# Nanobody mutations against a phage baseplate plug protein

The target was a phage baseplate plug family protein from Enterobacterales, possibly a single domain of it.

Target sequence: MTSSVSRLPLTTENQEFDSSISGVTYKFRLLWRGEFWTLDMMDSSGDAIINGIPLVTGVDLLGQYAHLSLGFSLYVINSTGDDDPTDTTLGVTSNLYIVTE

Starting nanobody, numbered sequentially like the target: EVQLAESGGGLVEPGGSLRLSCAASGRDFYTVIMGWGRQAPGKQRELVATIDPDGRDNYVDSVKGRFTISRDNAKNTVYLQMNSLKPEDTAVYYCNAKTLDGDSEWVASWGQGTQVTVSS

Co-folded model of the target and the binder:
């Protein structure tokens, strides 16, 4: 069995968008907090699932939420180093990846 | 573990071209970021070019317009087309990859390197 990896297309601006993952539609919101980014995840109706996940590089952002049984993982990967995403690097060199089984 | 095998280095005249290849192999992995770094004598290794699974590339300024990175996702292979080579491009070129293994563990790897020499 091989994991499937896809990129969430982000920009360097605060943003909100829908994404379908394994047939389930989620709403994502990315907010710059002055020194770091946060991710909010909502269901298709806009009801919150998880708010305020800090974007840190190289770890499963959903690792503390295994009890939600979401069926995918989220990673930030920096193509040029190990720094966390900034307001100039998100969607450029620091990208958010969805990993599904 | 993921293993990286570079090829395509050699001796070339200034203004010439070379194409480097790097194949990633191993069990149960997915290659997310592939790239090339280089290390000239007496200098630290520097990243030269990177490419993500969607083909989005990045280059350091010193090679923009001369080098082109590409990848074949089905073969887990990355290429570096180096045109208009200059003596200052002389270095050992290393393949670089950030991969996800079958246990969702991230691994950053470098190859053993291939020598590129640009000289009359």
């Amino acid at each position: 069995m091989t994991s499937s990896v896809s990129r969430l297309p982000l920009t360097t601006e605060n943003q909100e968008f829908d994404s379908s993952i394994s047939g389930v539609t989620y709403k994502f919101r990315l907010l710059w907090r002055g020194e770091f980014w946060t991710l909010d995840m909502m269901d298709s109706s806009g009801d919150a699932i998880i708010n305020g996940i800090p974007l840190v590089t190289g770890v499963d952002l959903l690792g503390q939420y295994a009890h939600l049984s979401l069926g995918f993982s989220l990673y930030v990967i920096n193509s040029t180093g190990d720094d966390d995403p900034t307001d100039t690097t998100l969607g450029v060199t620091s990208n958010l990846y969805i990993v599904t089984e | 573990e993921v293993q990286l095998a570079e090829s395509g280095g050699g001796l070339v005249e200034p203004g010439g071209s070379l194409r480097l290849s790097c194949a990633a192999s191993g069990r149960d992995f997915y290659t997310v970021i592939m790239g090339w770094g280089r290390q000239a004598p007496g200098k630290q290794r520097e990243l030269v070019a990177t490419i993500d699974p969607d083909g989005r590339d990045n280059y350091v300024d010193s090679v923009k317009g001369r080098f082109t990175i590409s990848r074949d996702n089905a073969k887990n292979t990355v290429y570096l087309q180096m045109n208009s080579l200059k003596p200052e491009d002389t270095a050992v070129y290393y393949c670089n990859a950030k991969t996800l293994d079958g246990d969702s563990e991230w691994v950053a790897s470098w190859g053993q390197g291939t020598q590129v020499t640009v000289s009359s």

All structures and binding outcomes here come from prediction, and none was measured.

## The CDR2 region

In the first trial, D to L at binder position 52 made the nanobody bind worse in the prediction. The mutation exchanged a negative charge for a hydrophobic branch, but neither version settled into a reliable pose, so no contact could explain the decline. The starting design remained the parent.

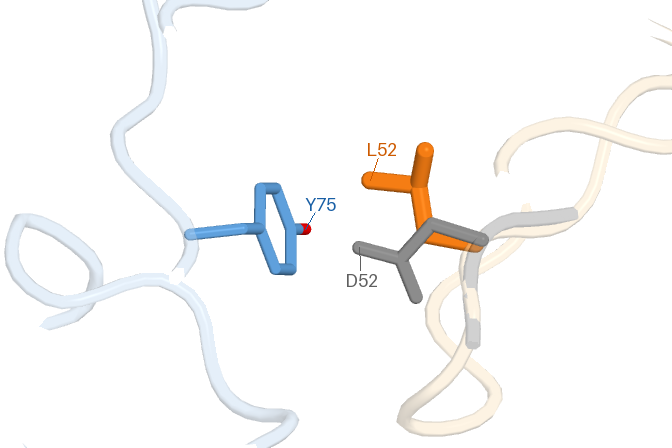
D to L at position 52 near target Y75, with the old binder laid onto the new pose; the old side chain is gray, the new one orange and the target blue. Throughout, dashed lines are the polar contacts of just the one model drawn; the description keeps to bonds found in a majority of the models.

D to N at position 54 did not appreciably move predicted binding. It removed a charge while keeping nearly the same shape, the pose stayed uncertain, and the mutation was not kept.

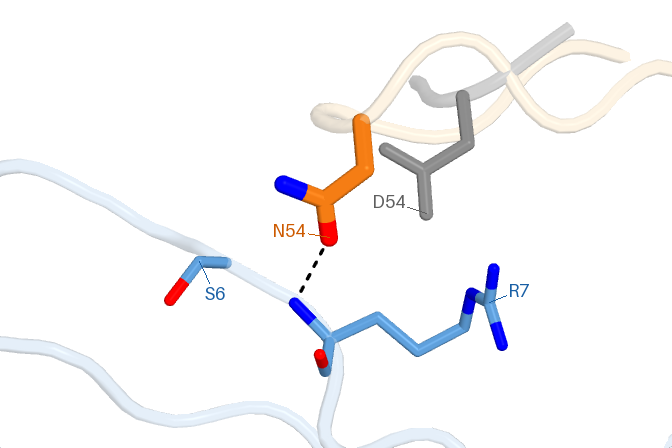
D to N at position 54, with target S6 and R7.

With R to F at position 56, predicted binding improved relative to the parent. The nanobody now had a credible pose, in which F56 lay against target R7. An aromatic ring can stack on arginine's flat, charged end, whereas two arginines tend to repel, which may explain the gain. This design became the parent.

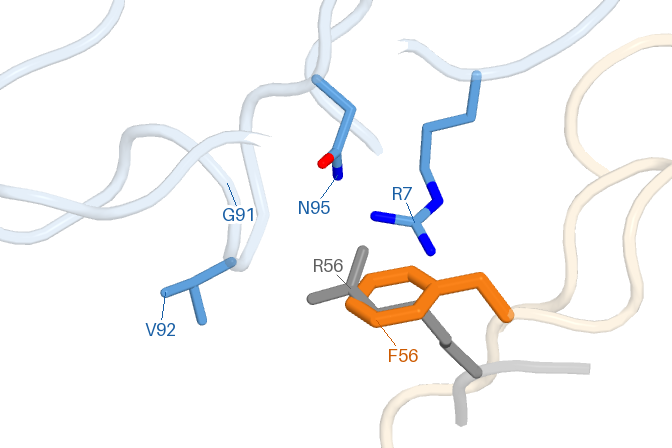
R to F at position 56, with target R7, G91, V92 and N95.

F to P at position 56 made the modelled binding far worse. The contact with target R7 was lost, along with any dependable pose. Proline offers no aromatic face and restricts the backbone, and either could have mattered. F56 stayed.

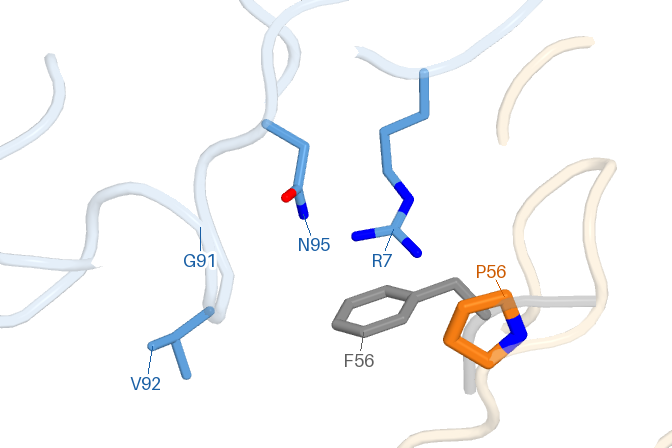
F to P at position 56, with target R7, G91, V92 and N95.

D to G at position 54 merited a look because it improved predicted binding. D54 had made a hydrogen bond to the backbone of target R7, while G54 had no consistent contact, so the contacts did not explain the gain. Glycine may have let the loop turn with less strain. It was carried forward.

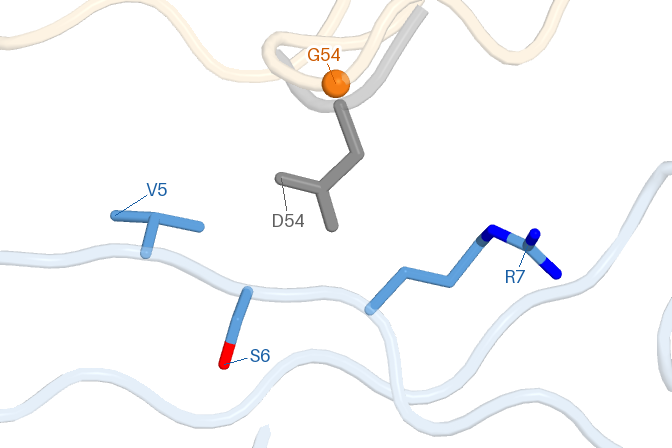
D to G at position 54, with target V5, S6 and R7.

With T to I at position 50, computed binding deteriorated. Both side chains rested on target S79. Elsewhere, binder P53 gained contact with target V5, but binder L47 left target T80 and binder K98 lost its hydrogen bond to the backbone of target G81. The larger, wholly nonpolar isoleucine may have fitted this polar loop poorly, and T50 was retained.

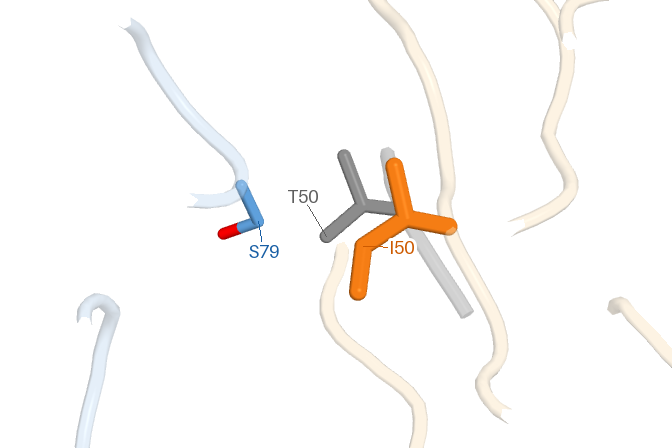
T to I at position 50, with target S79.

## CDR1 and CDR2 position 56

Y to F at position 30, in CDR1, left the nanobody's predicted binding about the same. The ring moved from target S3 and V5 to S4 and V5, and binder I33 lost contact with target S79. The tyrosine hydroxyl apparently contributed little, and the parent was unchanged.

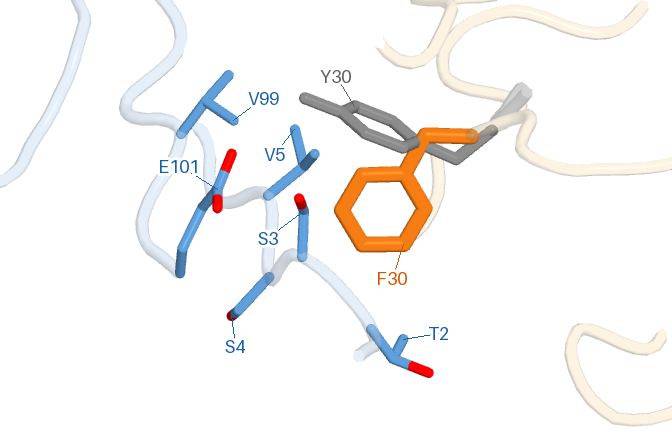
Y to F at position 30, with target residues including S3, S4 and V5.

Y to H at position 30 was of interest because it strengthened modelled binding. In place of tyrosine's packing on target S3 and V5, histidine formed a hydrogen bond to the S3 backbone. Binder T31 gained contact with target T2 and V5, and binder P53 with V5. Meanwhile binder V32 left target V5 and Y97, and binder I33 left target S79. The smaller polar ring may have let CDR1 settle more closely along the target's N-terminal strand. This design became the parent.

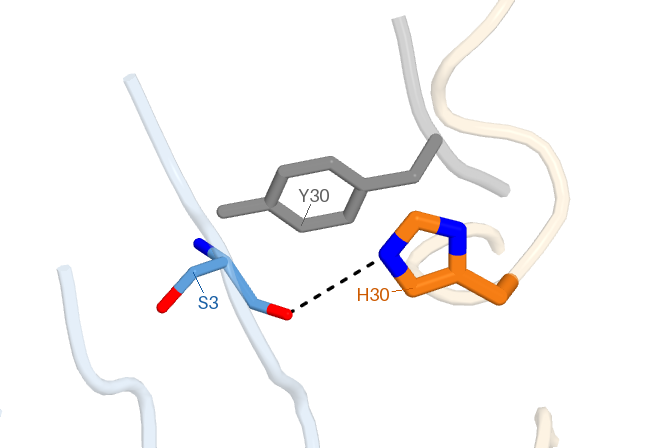
Y to H at position 30 beside target S3, with the old binder laid onto the new pose.

With F to L at position 56, predicted binding fell far below the parent's. Leucine still touched target R7, but the pose shifted. Binder T31 lost target T2 and V5, and binder I33 lost target Y97, while binder H30 reached V5 and binder V32 returned to V5 and Y97. Hydrophobic contact with R7 seemed insufficient without the flat ring, so F56 stayed.

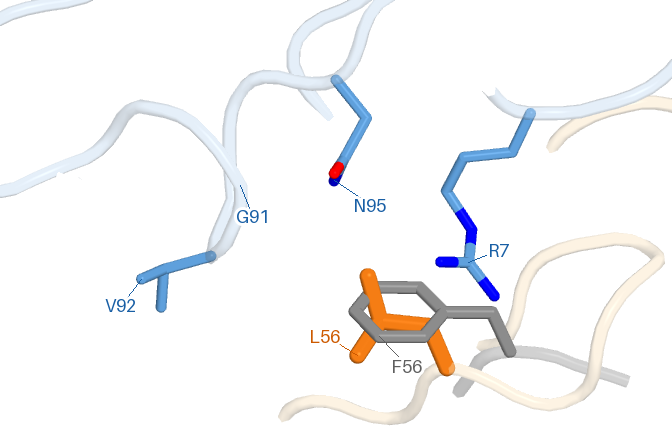
F to L at position 56, with target R7, G91, V92 and N95.

I to V at position 33, in CDR1, made the computed binding much weaker. Isoleucine had lain against target I77 and Y97, whereas the shorter valine touched I77 and S79. Binder V32 moved onto target V5 and Y97, and binder L47 onto target T80, but binder T31 lost target T2 and V5, and binder W106 lost V5. Isoleucine's extra carbon probably filled space that kept its neighbours in position. The mutation was dropped.

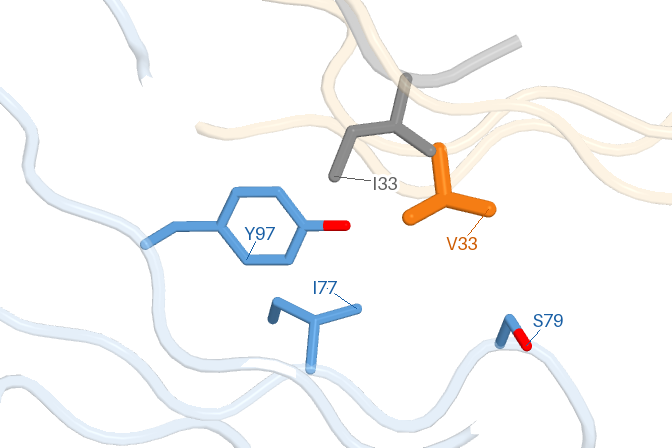
I to V at position 33, with target I77, S79 and Y97.

V to A at position 32 deserved attention because it improved predicted binding. Neither side chain touched the target consistently, and the only new contact was between binder N58 and target T93. The benefit was probably indirect, perhaps from less crowding within CDR1. A32 joined the parent.

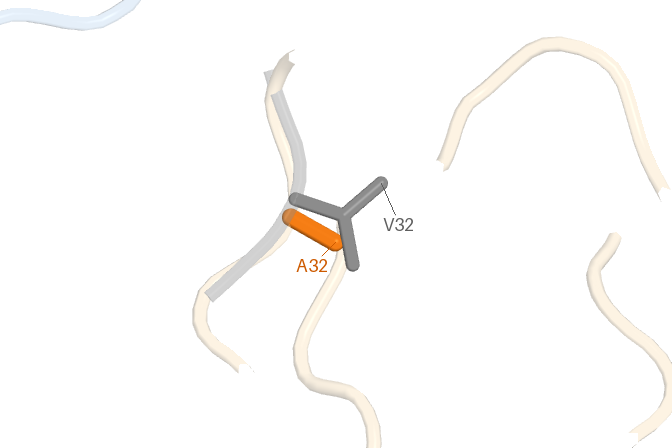
V to A at position 32, with no target residue close enough to be drawn.

When F to L at position 56 was tried on this new parent, modelled binding again deteriorated sharply. Leucine kept contact with target R7, but binder T31 lost target T2 and S4. New hydrogen bonds, from binder K98 to the backbone of target N78 and from the binder S104 backbone to target Y75, did not compensate. The preference for phenylalanine thus held in both backgrounds, and F56 was kept.

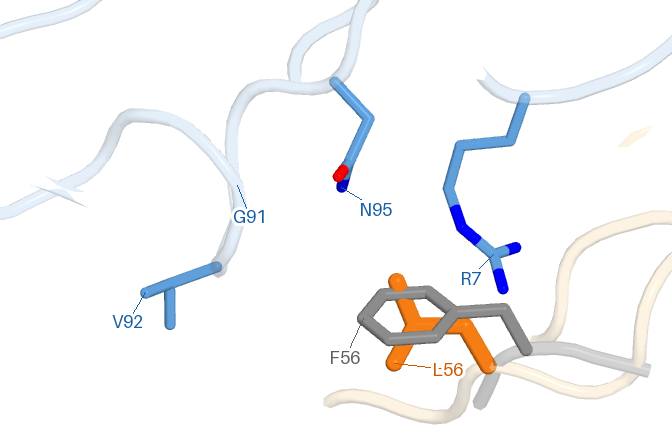
F to L at position 56 in the A32 background, with target R7, G91, V92 and N95.

## CDR3 and CDR2 position 52

K to Y at position 98, in CDR3, made no real difference to predicted binding. Lysine had only grazed target I77, N78 and G81, while tyrosine packed against I77. The added contact brought no evident benefit, and K98 stayed.

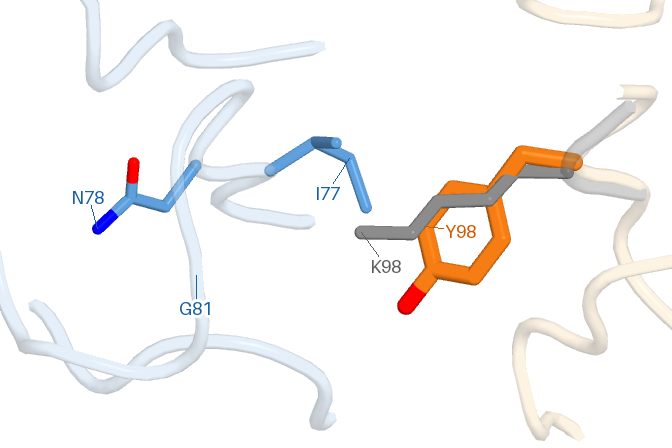
K to Y at position 98, with target I77, N78 and G81.

W to E at position 106 was notable because it severely impaired computed binding. Tryptophan had covered target V5, Y75 and I77, a largely hydrophobic patch. Glutamate instead lay against target G58, with a hydrogen bond between their backbones. The binder S104 backbone gained a bond to target Y75, and binder T31 lost target T2. A smaller, charged side chain presumably could not replace the broad nonpolar ring, and W106 was retained.

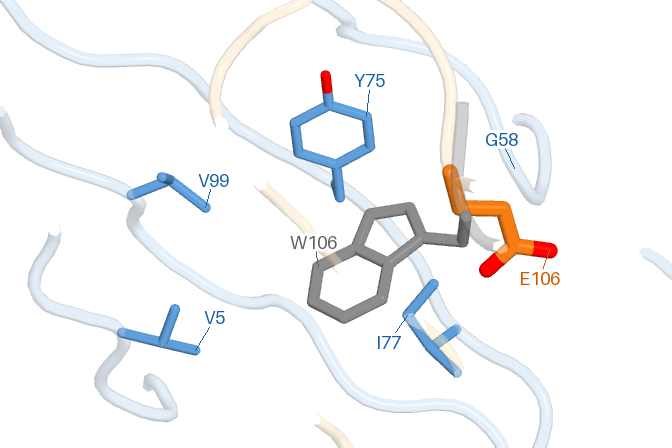
W to E at position 106, with target residues including V5, G58, Y75 and I77.

With L to W at position 100, predicted binding dropped steeply relative to the parent. Both residues packed against target Y75 and V99. Hydrogen bonds appeared from binder H30 to the target S3 backbone and from the binder S104 backbone to target Y75, while binder T31 lost target T2. The contacts gave no clear cause, though the ring may have been too bulky. L100 stayed.

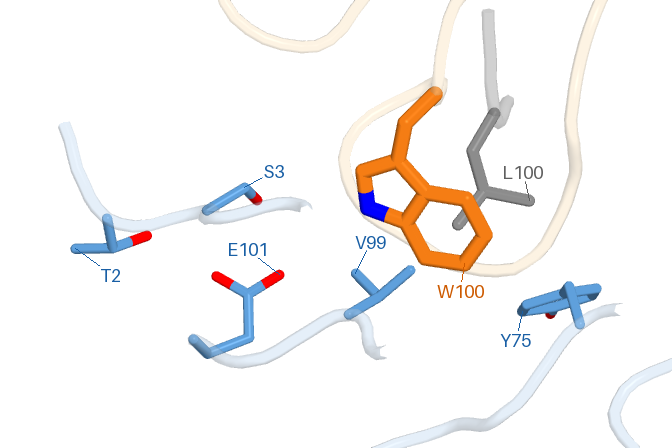
L to W at position 100, with target residues including Y75 and V99.

G to F at position 102 left the nanobody binding much as before in the model. Neither residue made lasting contact with the target, so the ring apparently found nothing to pack against. It was not adopted.

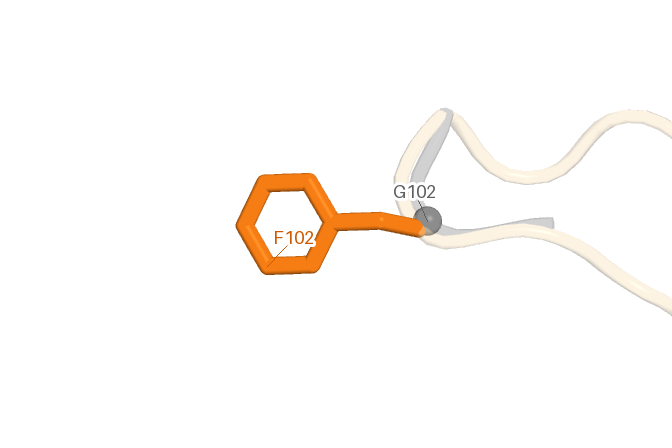
G to F at position 102, with no target residue close enough to be drawn.

S to R at position 104 was worth noting because it hardly moved predicted binding. Serine had brushed target G58 and Y75, and arginine brushed D60 and Y75. Despite their opposite charges, binder R104 and target D60 formed no steady salt bridge, and the parent stood.

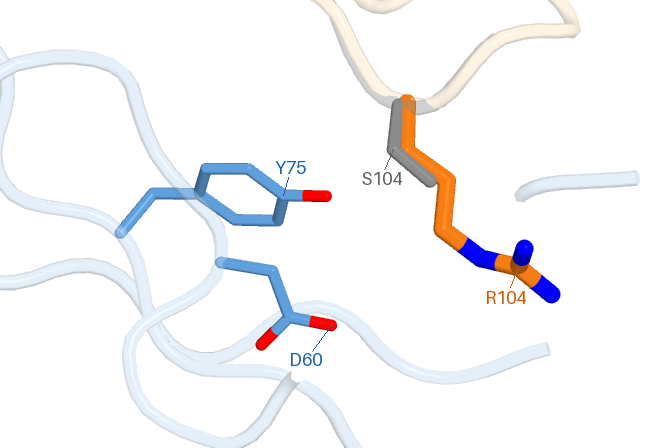
S to R at position 104, with target D60 and Y75.

With L to Y at position 100, computed binding deteriorated greatly. Tyrosine kept leucine's contacts with target Y75 and V99 and added a hydrogen bond to Y75. Binder K98 also bonded to the target N78 backbone, but binder T31 again lost target T2. Together with the tryptophan result, this suggested that the site suited a compact aliphatic side chain better than a large ring. L100 was kept.

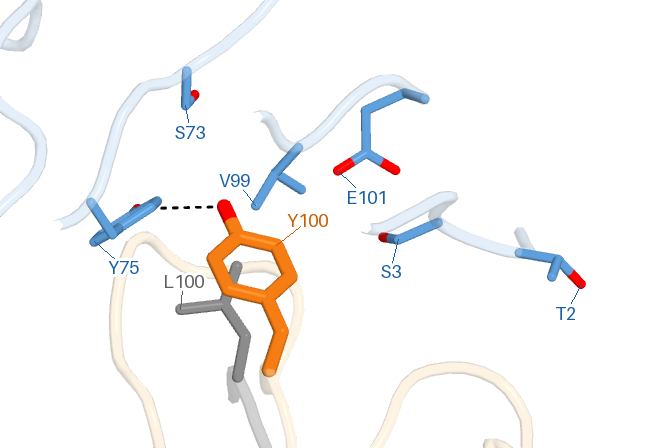
L to Y at position 100, with target residues including Y75 and V99.

D to Q at position 52, in CDR2, made predicted binding far worse. Aspartate had formed a salt bridge with target R7 and had both hydrogen-bonded to and packed against target Y97. With the longer, neutral glutamine, no reliable pose remained. Leucine had also removed this charge and fared worse, consistent with a need for a short acidic residue. D52 stayed.

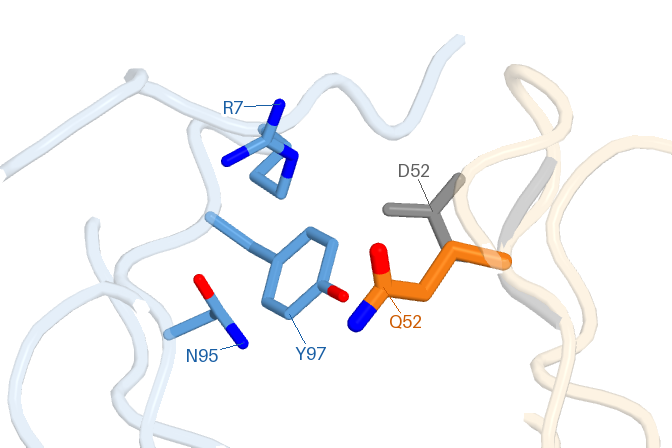
D to Q at position 52 near target R7, N95 and Y97, with the variant laid onto the parent's pose.

## The interface as a whole

The best design carried Y to H at position 30, V to A at position 32, D to G at position 54 and R to F at position 56. It had a confidently modelled interface and was predicted to bind far better than the start.

Final sequence: EVQLAESGGGLVEPGGSLRLSCAASGRDFHTAIMGWGRQAPGKQRELVATIDPGGFDNYVDSVKGRFTISRDNAKNTVYLQMNSLKPEDTAVYYCNAKTLDGDSEWVASWGQGTQVTVSS

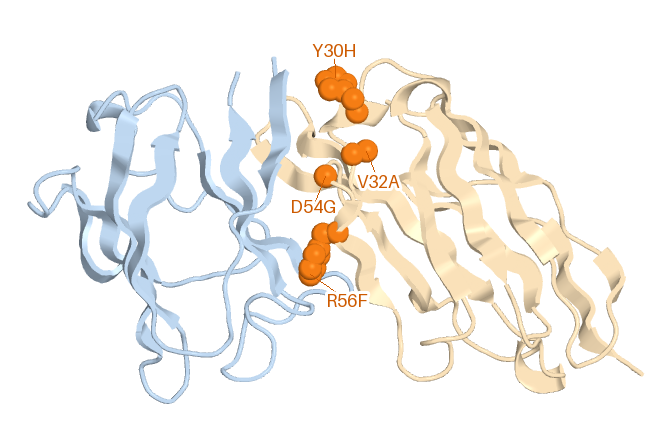
The final complex, with the target pale blue, the binder pale orange and the side chains that differ from the start shown as orange spheres.

The predictions favored engaging target R7 with both an aromatic ring at binder position 56 and aspartate at 52, which also reached target Y97. They favored well-fitted hydrophobic side chains over the target's strands: binder I33 on I77 and Y97, L100 on Y75 and V99, and W106 on V5, Y75 and I77. Around these, binder T31 lay along target T2, S4 and V5, and binder P53 touched V5. Binder T50 and N58 met target S79, with N58 also reaching T93 and the V92 backbone. Of these, T31, P53 and N58 were never mutated, so their preferences remained untested.

Small residues were favored at binder positions 32 and 54, and histidine at 30, although none held a steady target contact in the final model. The substitutions at 98, 102 and 104 made little difference. The predictions argued against losing the ring at 56 or the charge at 52, shortening I33, putting isoleucine at 50, placing a large aromatic at 100, or replacing W106 with an acid. Extra hydrogen bonds did not offset disturbed packing, and loss of the contact between binder T31 and target T2 repeatedly accompanied much weaker predicted binding.